Designing a nanobody against an Amycolatopsis DUF3558 protein

How does a binder grip a surface where greasy side chains sit among charged and polar ones? It must cover the former while leaving the latter with partners or access to water. That is the problem posed by this site of strands and loops on the DUF3558 domain-containing protein from Amycolatopsis.

Target: MLAPKVSQPLTNTAPYVTDPCSALPISEIEKVGGKVKGTSIAESIVGKSCQWTFDGSTGNVSGGFYAGNKRGLNSLYLENQAGRLSTFQPHAPVEGYPAVVYSAGDEGAGSCALAVGVRDDLTYTVNTQLRTGNPALADPCKMAEQIAAAEITRLKAAS

Starting nanobody: QVQLQESGGGLVQAGGSLRLSCAASGRTFSIILMGWFRQAPGKEREFVAAVVWSSGTTYNADSVKGRFTISRDNAKNTVSLQMNSLKPEDTAVYYCAAATRKPGLVYFFNYWGQGTQVTVSS

Co-folded model of the target and the binder:
Amino acid sequence: MLAPKVSQPLTNTAPYVTDPCSALPISEIEKVGGKVKGTSIAESIVGKSCQWTFDGSTGNVSGGFYAGNKRGLNSLYLENQAGRLSTFQPHAPVEGYPAVVYSAGDEGAGSCALAVGVRDDLTYTVNTQLRTGNPALADPCKMAEQIAAAEITRLKAAS
Amino acid sequence: QVQLQESGGGLVQAGGSLRLSCAASGRTFSIILMGWFRQAPGKEREFVAAVVWSSGTTYNADSVKGRFTISRDNAKNTVSLQMNSLKPEDTAVYYCAAATRKPGLVYFFNYWGQGTQVTVSS
Repeated sequence: MLAPKVSQPLTNTAPYVTDPCSALPISEIEKVGGKVKGTSIAESIVGKSCQWTFDGSTGNVSGGFYAGNKRGLNSLYLENQAGRLSTFQPHAPVEGYPAVVYSAGDEGAGSCALAVGVRDDLTYTVNTQLRTGNPALADPCKMAEQIAAAEITRLKAAS
Repeated sequence: QVQLQESGGGLVQAGGSLRLSCAASGRTFSIILMGWFRQAPGKEREFVAAVVWSSGTTYNADSVKGRFTISRDNAKNTVSLQMNSLKPEDTAVYYCAAATRKPGLVYFFNYWGQGTQVTVSS
């Protein structure tokens, strides 16, 4: 296992794996990205995410628990070892949890992918796709960090 | 901009086989992955299988490994799911899905078919 071990694994994630839009109220997203026009569930091979679409065509952000990938943050360490990532940057801990910012190299300027290891087998991952007019456009990874921190803080408080 | 149409569903006895097909039309050049999800009554929709359009790399859910095979025909813009050794728990509506982007190295399925019913009797 190449990724740091998660010393205080979150155990109350299951409802939000299947219903990721219930994990954060829209107000937490609006604090960092402006007014939310709509939400939807995004399906993937590795799980479900909530996609928050910003008003004024200024982009979107998604967040979800990637339960279909049973390797958690270690999957990204393995992808980096295999040479399949253009960027791989271990990030300062988010609410005490190990994190990585990464890319495949084809993302636009408003894009950031931040994965936070909440258990050895589970990440909470935030993806931004911001456009002109979004207040977070200058630093999309800061938005991703803020959203991940808000989610983890809420889960810690609820446990 | 992408339309997906499933075919090939039906009733089959346990142990039998079915082959599902999905035809893509519209802006098919934007497709980078196609696949299948299924939803049984009262259950969450779940991933079944997918194939990367350019490379042919396949992904399968653990529950169907060794029994289901996904394949593609780039010339016809179709994907097929060969389902062997069917079990009653495979009973579900099967949805074809396509992805045209992979933000953060994750294929998000943004186009969906209407679904085709597969029923496996015991």

Numbering runs sequentially along each chain, rather than by an antibody scheme. All structures here, and all verdicts on whether binding rises, falls or holds, are computed rather than measured. Each design makes its swaps in the best design so far.

1. L33A shortens a CDR1 leucine that only grazes target I45. With a budget solely for designs that improve binding, does it qualify? It does: predicted binding goes up, and the swap is kept. A33 has no steady target contact, so the leucine's bulk may have been more hindrance than help.

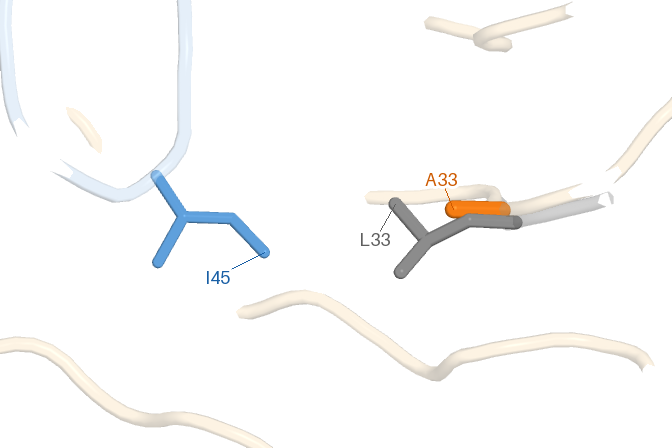
L33A beside target I45, with the old side chain gray, the new one orange and the target blue. In every panel, a dashed line is a polar contact in that particular model; the discussion ignores those that don't recur across predictions.

2. F109W enlarges a CDR3 residue that rests against target S44 and I45 and shares a backbone hydrogen bond with target E43. How does binding shift, if at all? The prediction shifts sharply downward, and F109 stays. The nanobody can no longer be placed reliably, perhaps because the double ring is too large here.

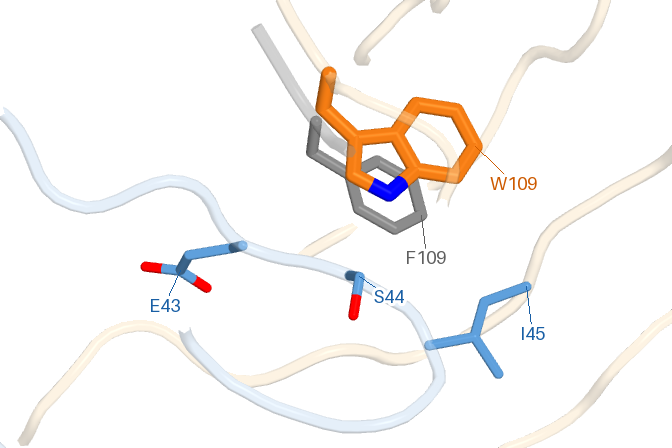
F109W with target E43, S44 and I45.

3. N110D puts a negative charge at a CDR3 position with no lasting target contact. Should it go into affinity maturation? Yes, it is predicted to boost binding and is carried forward. D110 makes no steady contact either, but binder R101 gains a hydrogen bond to target Q129 and binder P103 meets target N127, while binder Y107 eases off target I45. The benefit may come indirectly, through how the loop sits.

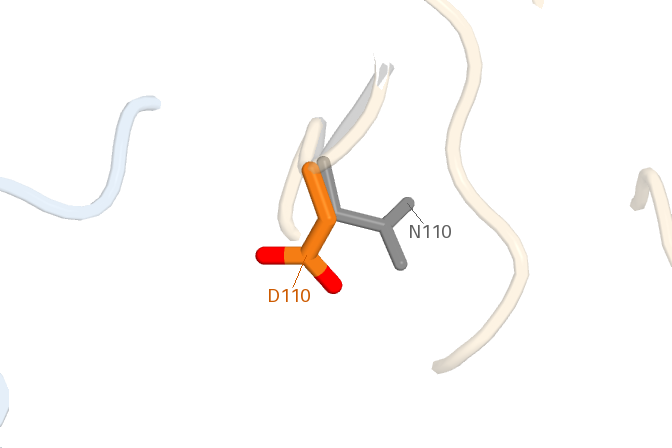
N110D, with no target residue close enough to draw.

4. K102R and P103D change two CDR3 neighbours: the lysine has no steady partner, and the proline lies against target N127 and Q129. Is this design worse than the best so far? Yes, it is predicted to be far worse, and both swaps are dropped. No dependable binding geometry emerges. Trading a rigid proline for a charge could unsettle the loop, but the two swaps cannot be judged separately.

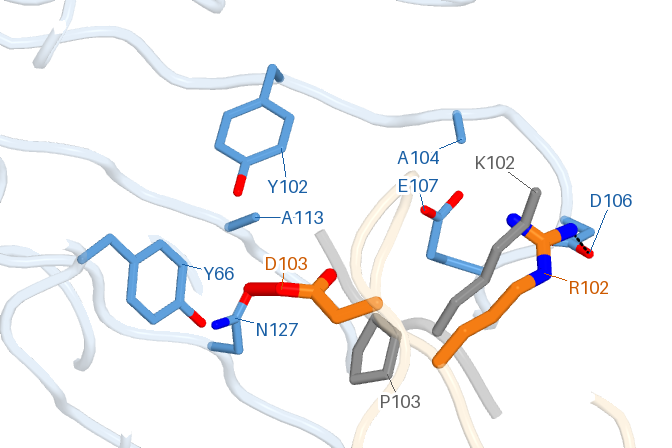
K102R and P103D with target residues including Y102, D106 and N127.

5. Y107F removes the hydroxyl from a CDR3 tyrosine that brushes target E43, S44 and I45. Does it earn a place in a budget reserved for gains? It doesn't: computed binding goes down, so Y107 stays. Phenylalanine brushes the same residues, and the contacts leave the loss unexplained.

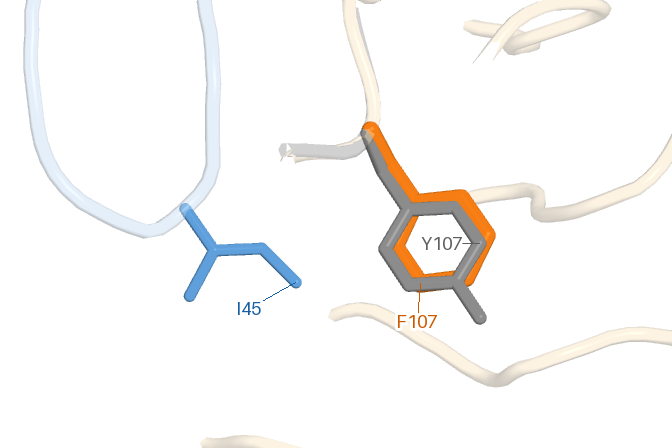
Y107F beside target I45.

6. Y107F now comes with F109S, changing both that lightly touching tyrosine and the ring lying on target S44 and I45. Which way does binding move, if either? It is predicted to fall steeply, and neither swap is kept. The model finds no convincing complex. Since Y107F alone costs less, losing the ring at 109 probably adds to the damage.

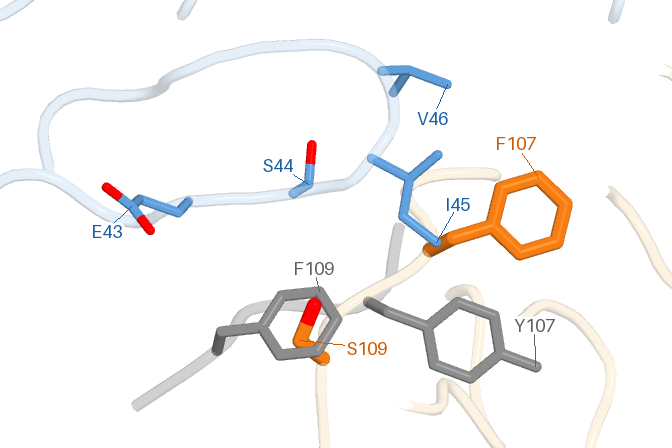
Y107F and F109S with target E43, S44, I45 and V46.

7. F109L replaces that same ring on target S44 and I45 with a branched hydrocarbon. Does it belong in the maturation round? No, it lowers predicted binding and is set aside. L109 keeps the backbone bond and touches target E43 and S44, but loses I45. Contacts elsewhere rearrange, including a lost hydrogen bond from binder R101 to target Q51. Leucine seems only a partial substitute for the flat ring.

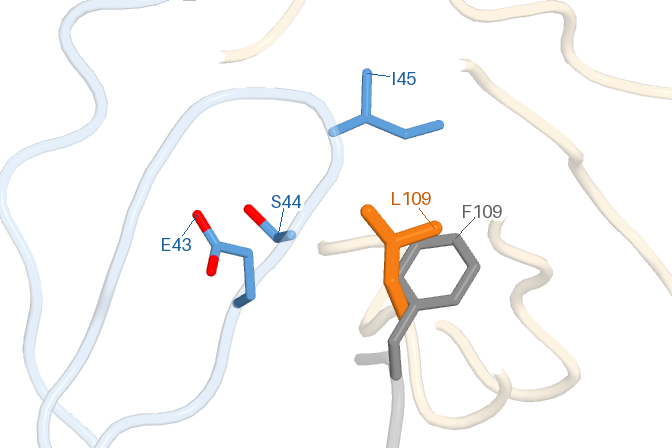
F109L with target E43, S44 and I45.

8. V106L lengthens a CDR3 side chain nestled against target V46 and Y66. Does it bind less well than the best design so far? Yes, much less well in the prediction, so V106 remains. L106 keeps Y66 but loses V46; binder Y107 settles onto target I45, and binder R45 stops pressing on target E43. The longer side chain may shift how the nanobody is seated.

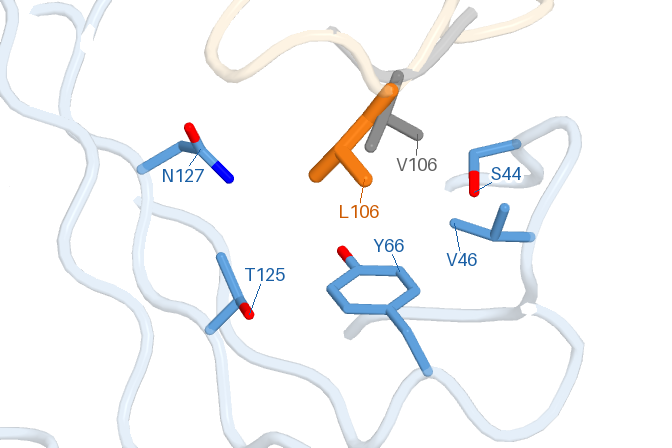
V106L with target residues including V46, Y66 and N127.

9. P103I replaces the CDR3 proline lying against target N127 and Q129. If only improvements can be funded, does this one qualify? No, modelled binding drops heavily, and proline stays. Isoleucine touches the same pair, and binder E44 gains a salt bridge to target K48. However, binder R101 loses its bond to target Q129, and binder R45 loses its packing against target E43 and its backbone bond to K48. Proline's constraint on the backbone may be what matters.

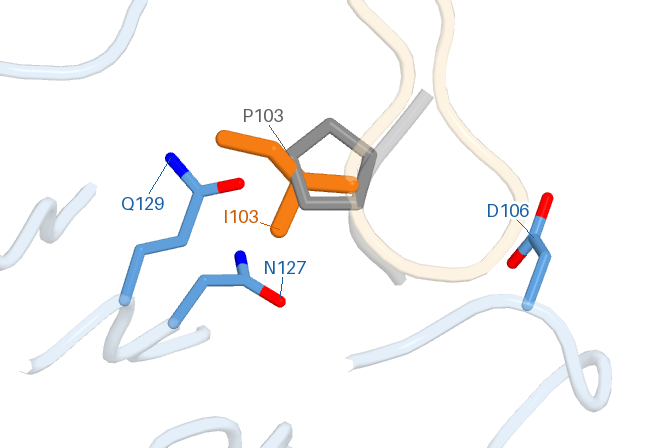
P103I with target D106, N127 and Q129.

10. P103M puts a flexible side chain where that proline meets target N127 and Q129. What happens to binding? The computed shift is strongly downward, and the swap is discarded. Methionine keeps both contacts, and salt bridges form from binder E44 and K102 to target K48 and D106, respectively. Yet binder F37 and R45 no longer lean on target E43, again suggesting that proline helps position the wider interface.

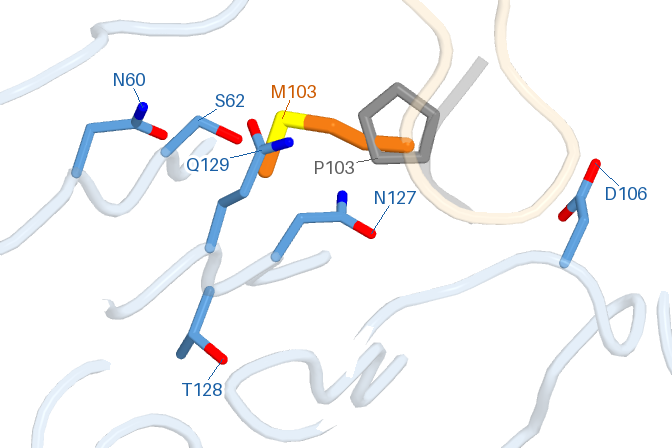
P103M with target residues including D106, N127 and Q129.

11. Y59K puts a charge in place of a CDR2 ring touching target I45, while L105Y enlarges a CDR3 leucine touching target L85, Y102 and A104. Should the pair advance to maturation? No, it is expected to undermine binding severely and is left behind. The docking becomes uncertain. A charge beside a greasy residue or crowding at 105 could be responsible, but neither swap is tested alone.

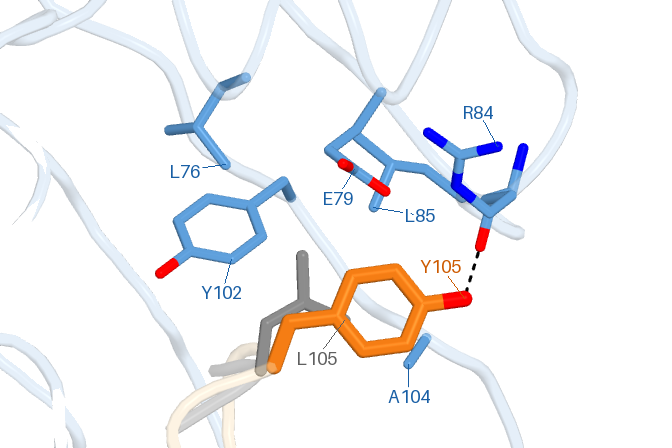
L105Y with target residues including L85, Y102 and A104.

12. G104V adds a side chain to a CDR3 glycine whose backbone hydrogen-bonds to target Y102 and N127. Is the result weaker than the best design so far? Yes, far weaker by prediction, so glycine is retained. Valine touches target Y102, S103, A104, E107 and A113, but the backbone bonds disappear. Glycine probably allows a close approach that the added packing cannot replace.

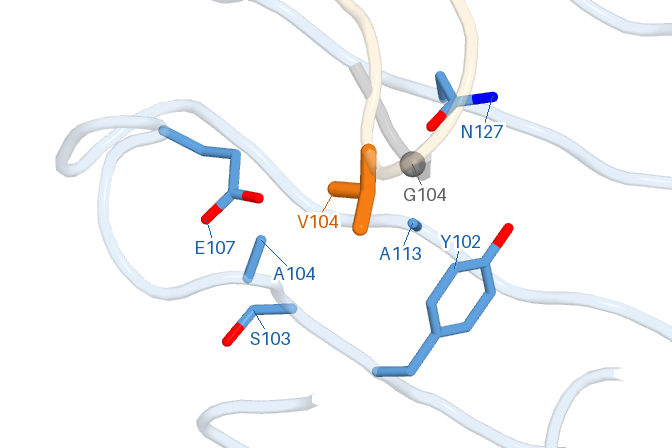
G104V with target residues including Y102, A104 and N127.

13. F109Y adds a hydroxyl to the CDR3 ring resting on target S44 and I45. Does it make the cut when only gains count? It doesn't: predicted binding falls a long way, and F109 stays. No trustworthy arrangement is found. Together with the other swaps here, this suggests a spot fitted to a nonpolar ring of phenylalanine's size.

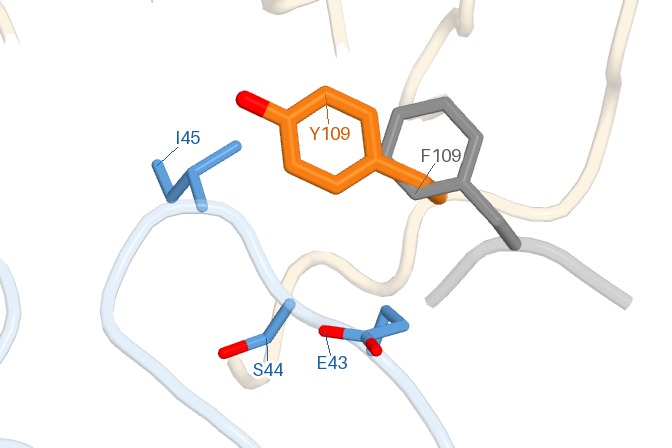
F109Y with target E43, S44 and I45.

14. V52L and W53R alter two CDR2 residues, neither in steady contact with the target. Does binding shift, and which way? It shifts upward in the prediction, and both swaps are kept. Neither new residue holds a target contact, and binder V106 slips off target V46. The contacts do not explain the gain, and neither swap can take sole credit.

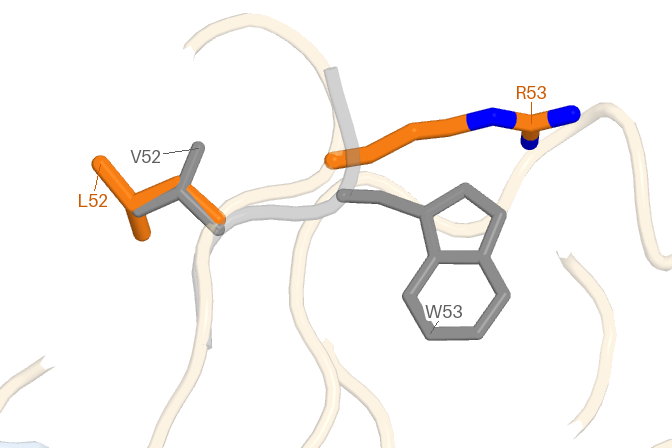
V52L and W53R, with no target residue close enough to draw.

15. R101H replaces a CDR3 arginine that hydrogen-bonds to target Q51 and Q129. Is it one for the maturation round? No, it greatly weakens modelled binding, and arginine stays. H101 finds no steady partner, and binder P103 and G104 both lose their hold on target N127. Histidine is probably too short to reach the glutamines and anchor the loop.

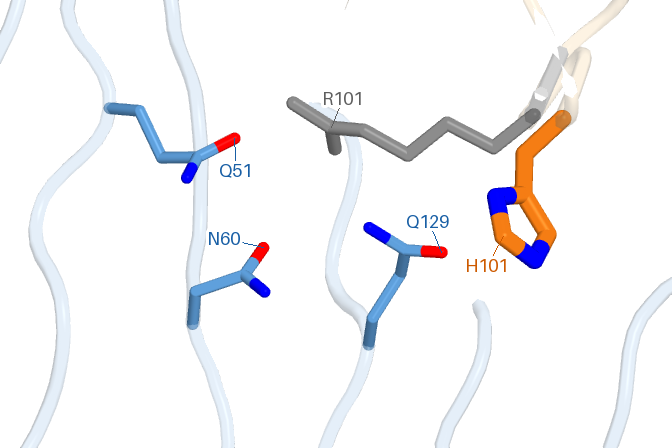
R101H with target Q51, N60 and Q129.

The best design overall carries L33A, V52L, W53R and N110D, and is predicted to bind far better than the start.

Final nanobody: QVQLQESGGGLVQAGGSLRLSCAASGRTFSIIAMGWFRQAPGKEREFVAAVLRSSGTTYNADSVKGRFTISRDNAKNTVSLQMNSLKPEDTAVYYCAAATRKPGLVYFFDYWGQGTQVTVSS

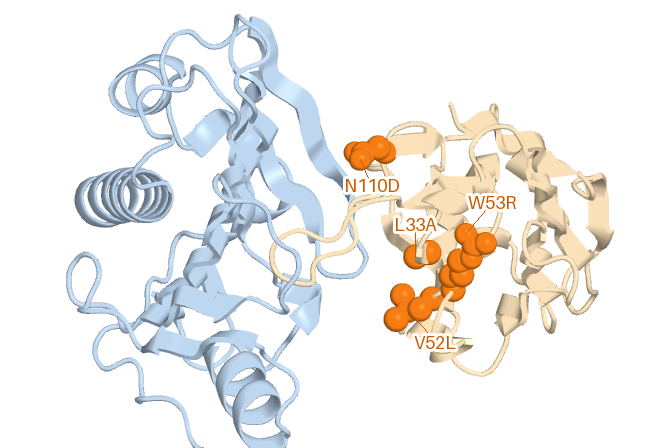
The final complex, with the target pale blue, the binder pale orange and the changed side chains as orange spheres.

The predictions favor a binder that grips two patches. Around target A42 to I45, binder F37, R45 and W112 meet target E43, with R45 supplying a salt bridge, while binder F47, A50, Y59 and Y107 cover target I45. Binder F108 lies on target A42, S44 and S49, and binder F109 combines a backbone bond with a plain aromatic ring. Tyrosine is preferred to phenylalanine at 107.

At the second patch, they favor a long hydrogen-bond donor, arginine, at binder position 101 for target Q51 and Q129. Rigid proline at 103 and glycine at 104 fit against target N127, leucine at 105 meets target A104, and compact valine at 106 meets target Y66.

The predictions argue against resizing binder F109 or making it polar, adding bulk at 104 or 106, and replacing R101 or P103, even when new contacts appear. The predicted gains come from positions with little or no direct contact: a small residue at 33, aspartate at 110, and leucine with arginine at 52 and 53.